# Substitutions in a nanobody against a Flavobacteriales DUF393 domain-containing protein

Target, a DUF393 domain-containing protein from Flavobacteriales: MGSIQKEWLVYFSDARTVRYAKWIWWWKPKPGFRHCGALHYDTNVEKWLHVEFNHAGIETTILSPIAAENLFDKLYDFEILICPKKDDWHLMRIKELSCVSFIMRLIGFYRWWIITPYQLYCALLKAGYSSFWQKRETNAKKNS

Starting nanobody (VHH), numbered sequentially rather than by an antibody scheme: EVQLVESGGGLVQAGGSLRLSCVASGITSRLPIMAWYRQPPGNERDWVATILGSRTRYADSVKGRFTVSRDNAKNTLYLQMNSLEPEDTATYYCWDQARNIWGQGTLVTVSS

All structures and binding effects are model predictions, and experiments might show otherwise.

## P32S/S54Q/A98N

P32S/S54Q/A98N ranks worse than the starting design, which serves as the first reference. In the reference, binder P32 (CDR1) rests against target W48, S54 (CDR2) hydrogen-bonds to target D73, and A98 (CDR3) touches target Y41. The variant cannot be placed reliably. Polar side chains may suit the two aromatic partners poorly, but the individual effects are not separated.

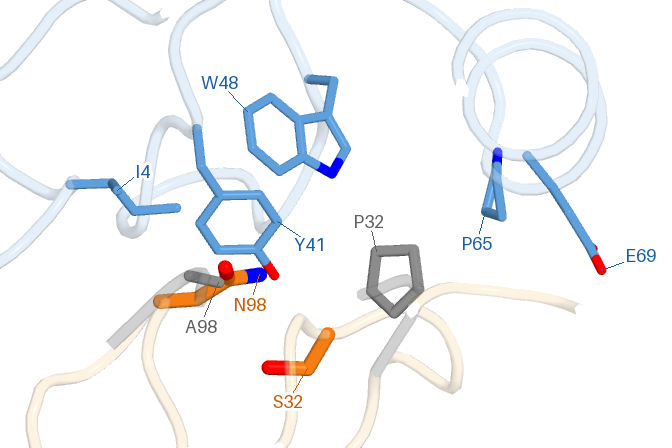
Binder A98N and P32S near target Y41 and W48, with old side chains in gray, new ones in orange and target residues in blue. Dashes in these pictures mark polar contacts in a single prediction; the discussion ignores those that don't recur across predictions.

## R55K

R55K in CDR2 is predicted to be neutral and is not kept. Lysine preserves arginine's positive charge and its packing against target D73 and Y76, but loses the hydrogen bond to the D73 backbone, which therefore appears dispensable.

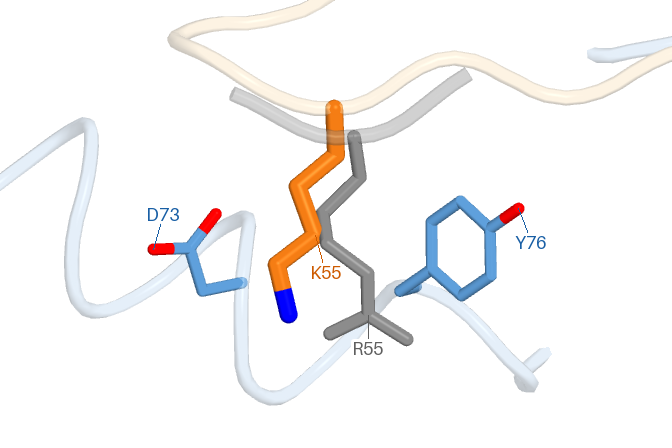
Binder R55K beside target D73 and Y76.

## I33V

With I33V in CDR1, predicted affinity is essentially unchanged, and the reference stands. Isoleucine contacts target W48, F72 and F132, whereas the shorter valine reaches only W48 and F132. This aromatic patch seems to accept either β-branched hydrophobic residue.

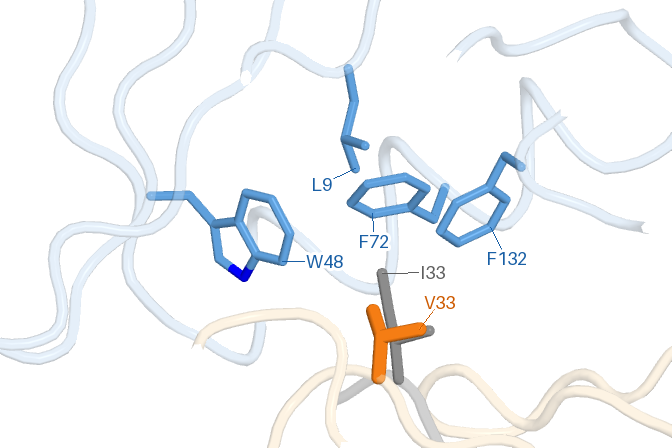
Binder I33V among target L9, W48, F72 and F132.

## P32G/L52D/S54T

P32G/L52D/S54T ranks far worse and is discarded. No dependable binding mode emerges. In the reference, binder L52 (CDR2) lies against target F72, F132 and W133, where burying a carboxylate would plausibly be costly. Changes to the contacts of binder P32 with target W48 and binder S54 with target D73 may also contribute.

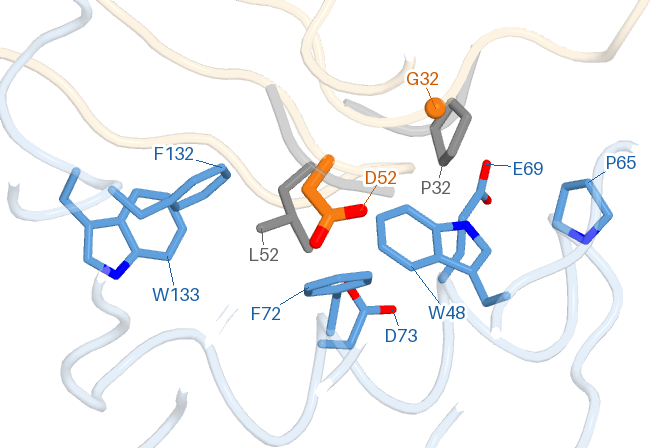
Binder L52D and P32G, laid onto the reference pose, near target W48, F72, F132 and W133.

## S29N

S29N in CDR1 ranks about the same and is not adopted. Like serine, asparagine packs against target E46 and hydrogen-bonds to it. It also reaches target P65, while binder R55 loses its packing against target D73, with no evident net gain.

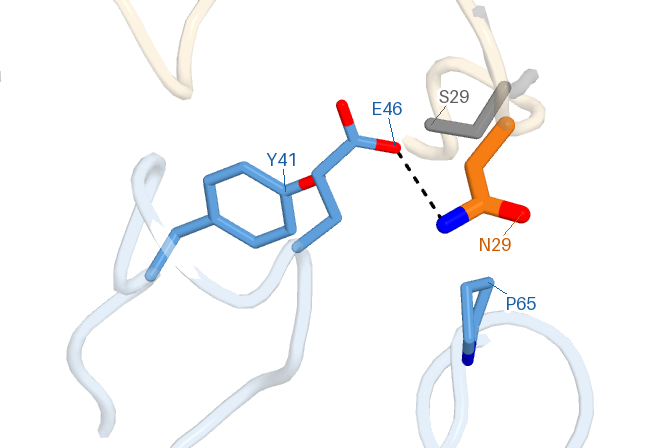
Binder S29N with target Y41, E46 and P65.

## L52I/R57S/A98V

The combination L52I/R57S/A98V is predicted to be neutral, leaving the reference in place. Binder I52 retains target F72 and W133 but exchanges F132 for Y76. Binder S57 gives up target W133 and hydrogen-bonds to Y76, while binder V98 adds target W48 to its Y41 contact.

The nanobody shifts, gaining polar interactions, including a salt bridge from its R55 to target D77, but its P32 and I33 leave target W48. These gains and losses may offset each other.

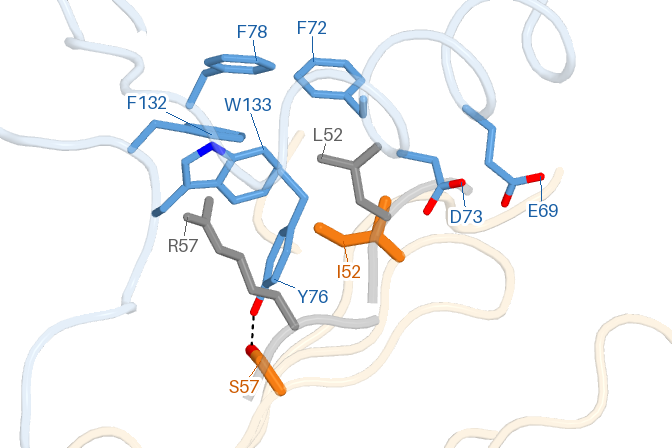
Binder L52I and R57S near target F72, Y76, F132 and W133.

## R30P

R30P in CDR1 leaves predicted affinity about level and is not carried forward. Arginine touches target P65 and forms a salt bridge with E69, whereas proline makes no persistent contact in the shifted pose. The salt bridge apparently contributes little overall.

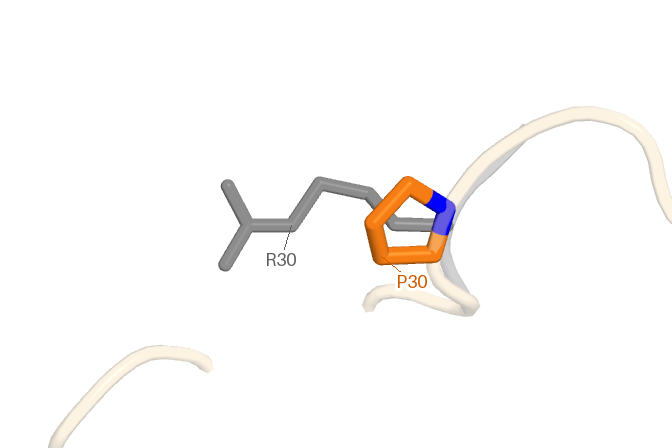
Binder R30P, with the old binder laid onto the new pose and no target residue close enough to draw.

## R55E

The R55E variant is predicted to bind more weakly and is rejected. Its position on the target is uncertain. Arginine sits against target D73 and Y76, so glutamate would bring a negative charge close to an aspartate. Given the tolerance of lysine, charge repulsion is a likely explanation.

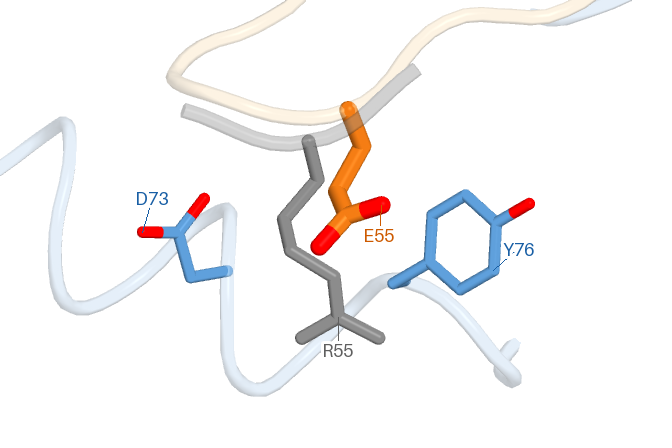
Binder R55E beside target D73 and Y76.

## S29A

S29A is predicted to be neutral, and serine is retained. Alanine still touches target E46 but cannot form the side-chain hydrogen bond. Since serine, asparagine and alanine rank alike, that bond seems to matter little.

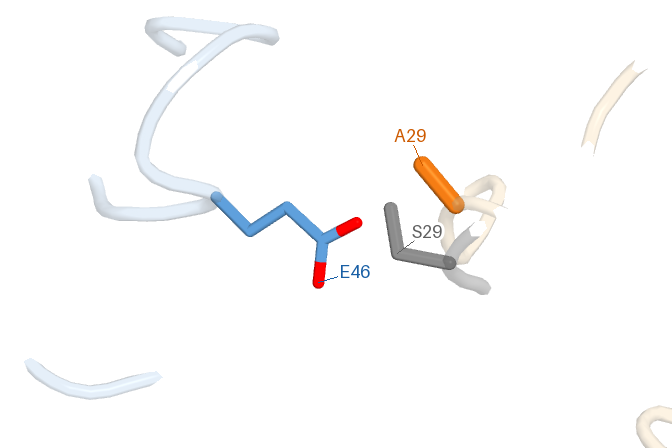
Binder S29A next to target E46, with the old binder laid onto the new pose.

## Q97F

Q97F in CDR3 ranks level with the reference and is not kept. Glutamine contacts only target L9, while phenylalanine also reaches W48 and F132. Elsewhere, the backbone of binder S54 gains a hydrogen bond to target D73. The contacts do not explain why these additions bring no advantage.

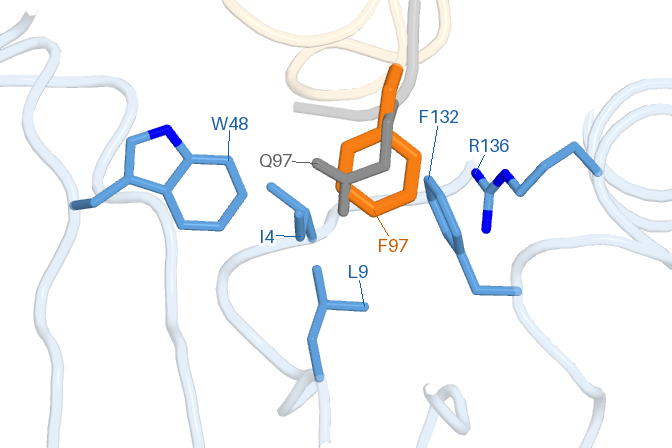
Binder Q97F near target L9, W48 and F132.

## Q97Y

With Q97Y, the modelled interface improves, and this variant becomes the reference. Tyrosine extends glutamine's contact with target L9 to Q5, E7 and W48, and hydrogen-bonds to E7. The pose adjusts, bringing binder P32 against target F72 and binder R55 into a salt bridge with target D77, while contacts with target Q134 and T43 lapse.

Because phenylalanine is neutral in the same background, the hydroxyl probably makes the difference at this stage, through its hydrogen bond or the accompanying repositioning.

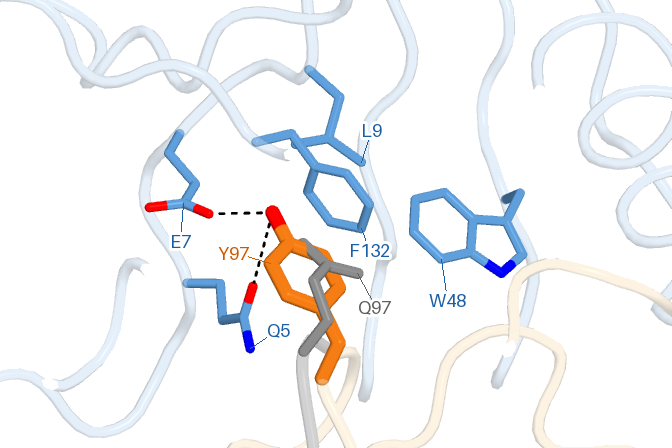
Binder Q97Y with target Q5, E7, L9, W48 and F132.

## P32L/I33V/A98V

Predicted affinity rises with P32L/I33V/A98V, and all three substitutions join Q97Y in the reference. Where proline touches target W48 and F72, leucine lies against helix residues A68, E69 and F72. Binder V33 maintains contact with target W48, F72 and F132, and binder V98 covers target W48 as well as Y41. Binder S29 gains a hydrogen bond to target Y41.

The aliphatic side chains may together fit the aromatic surface more closely, although none can be credited alone.

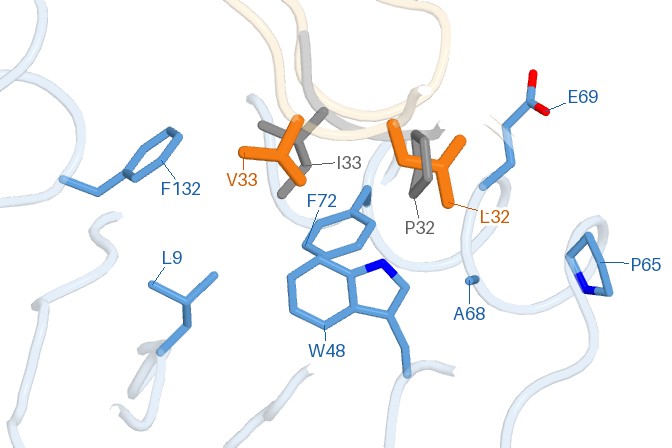
Binder P32L and I33V near target W48, A68, E69, F72 and F132.

## V33I/Y97W/V98A

The modelled interface deteriorates sharply with V33I/Y97W/V98A, which is discarded. The reversions at binder positions 33 and 98 keep the same target partners. Tryptophan at 97 touches target L9, W48 and F132 but lacks tyrosine's hydrogen bond to E7, and binder T50 separates from target F132 and W133. The larger ring may disturb nearby packing, though the reversions could share responsibility.

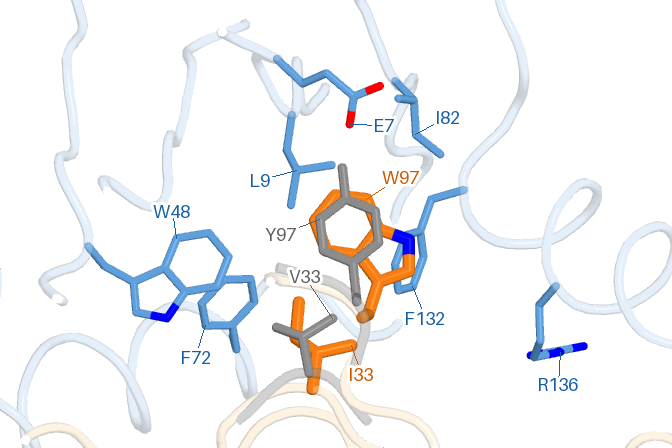
Binder Y97W and V33I among target E7, L9, W48, F72 and F132.

## N100D

N100D in CDR3 is predicted to be neutral and is not adopted. Asparagine has no stable target partner in the reference, and aspartate only grazes target S3, consistent with a peripheral position that tolerates the added charge.

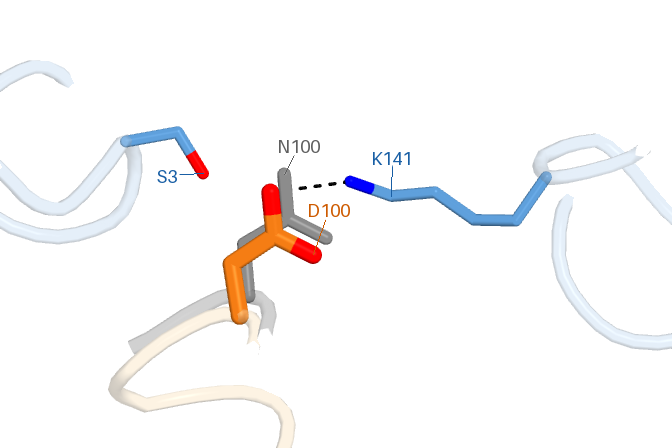
Binder N100D with target S3 and K141.

## L32F/V33L/R57A

Predicted affinity falls steeply with L32F/V33L/R57A, so the reference is retained. Binder F32 keeps target F72 but loses A68 and E69, and binder L33 keeps target F132 but loses W48 and F72. Alanine at 57 touches only target E137, giving up arginine's packing against Y76 and W133 and its hydrogen bond to the Y76 backbone.

Both larger CDR1 residues thus reach less of the target, suggesting a shape mismatch, but their effect cannot be separated from the truncation at 57.

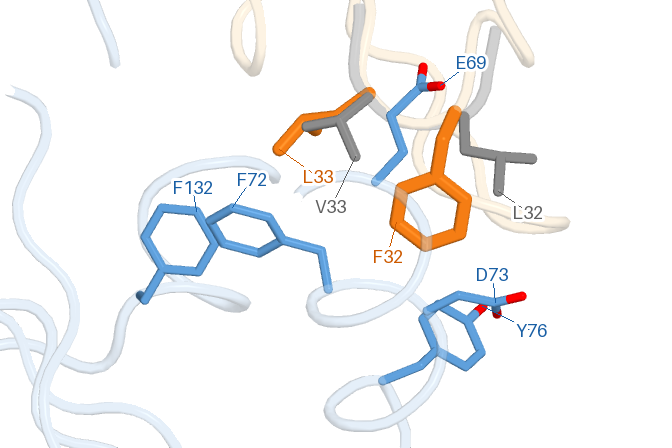
Binder L32F and V33L near target E69, F72 and F132, with the old binder laid onto the new pose.

## Y97F

Y97F ranks about the same, and tyrosine stays. Phenylalanine keeps target L9 and F132 and adds I82, but loses the hydrogen bond to E7. Binder contacts with target R136 and E137 also lapse. Although tyrosine outperforms phenylalanine in the starting background, its hydroxyl appears dispensable here, perhaps because the surrounding packing has changed.

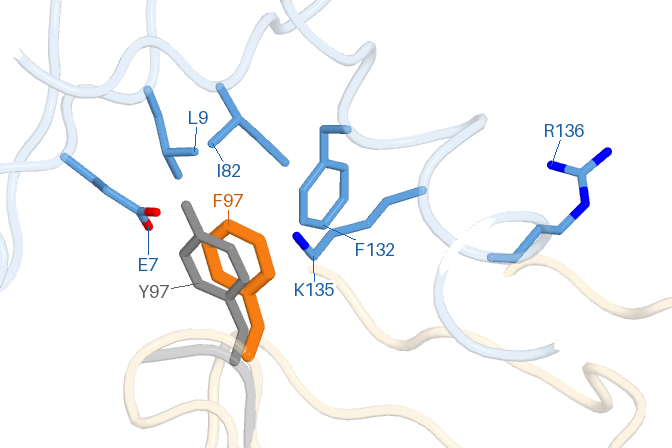
Binder Y97F beside target E7, L9, I82 and F132.

## R30Y/R57S/Y97F

R30Y/R57S/Y97F is predicted to be strongly deleterious and is rejected. The variant has no well-defined pose. In the reference, binder R30 engages target P65, I66 and E69, R57 engages target Y76 and W133, and Y97 hydrogen-bonds to target E7.

Y97F alone is neutral, which points to the other substitutions or their combination. R57S is tolerated in an earlier variant, but alongside different residues, so the cause remains unresolved.

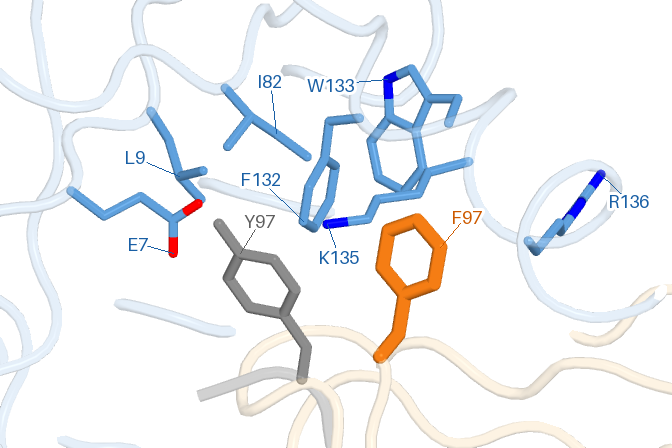
Binder Y97F within the triple variant, near target E7, L9, I82 and F132.

## R30G

The R30G variant is predicted to bind more tightly and becomes the reference. Glycine makes no lasting target contact, giving up arginine's packing against target P65 and I66 and its salt bridge with E69. Elsewhere, binder Y97 gains packing and a backbone hydrogen bond with target Q5. Binder S29 and R99 lose their hydrogen bonds to target Y41, although S29 now packs against it.

Proline also removes the salt bridge, without benefit in the starting background, so losing arginine may not be the whole explanation. Glycine's backbone freedom may let the loops settle more favorably.

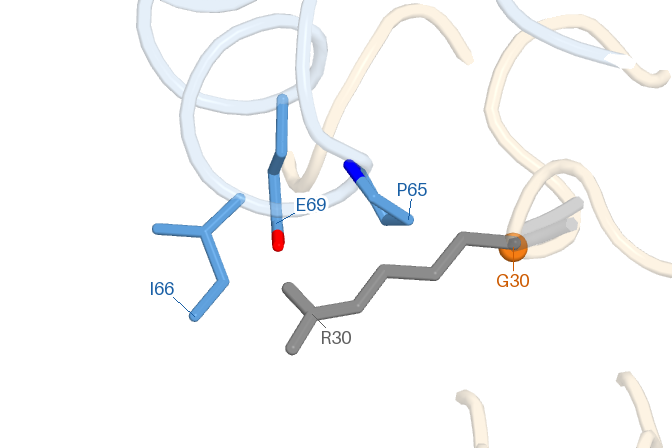
Binder R30G near target P65, I66 and E69.

## R30G/P32L/I33V/Q97Y/A98V

The best design overall carries R30G/P32L/I33V/Q97Y/A98V. It ranks far better than the starting nanobody, and its interface is predicted with confidence.

Final sequence: EVQLVESGGGLVQAGGSLRLSCVASGITSGLLVMAWYRQPPGNERDWVATILGSRTRYADSVKGRFTVSRDNAKNTLYLQMNSLEPEDTATYYCWDYVRNIWGQGTLVTVSS

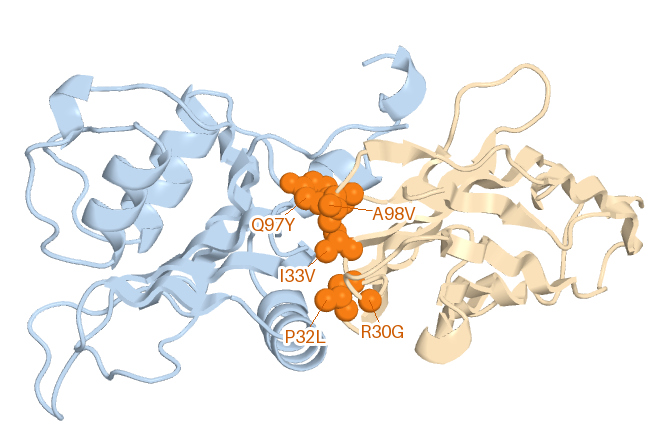
The final complex, with the target in pale blue, the binder in pale orange and side chains that differ from the start as orange spheres.

The predictions favor closely fitted hydrophobic side chains over the target's aromatic surface of Y41, W48, F72, F132 and W133. Binder L32, V33, L52 and V98 supply this packing, supported by T50. Binder position 97 suits tyrosine, which reaches target Q5, E7 and L9, and accepts phenylalanine once positions 32, 33 and 98 have changed.

Around this core, the models favor a positive residue at binder position 55, facing target D73 and D77, and glycine at binder position 30. The final interface also retains binder S54 against target D73, binder T56 and R57 against target Y76, and salt bridges from binder R70 and R99 to target E69 and E46, respectively. Binder positions 29 and 100 tolerate the substitutions tried.

The clearest feature to avoid is a negative charge at binder position 55. With less certainty, because the evidence comes from combined substitutions, the predictions also disfavor aspartate at 52, glycine or polar residues replacing the hydrophobic packing at 32 and 98, bulkier rings at 30, 32 or 97, leucine at 33 and alanine at 57.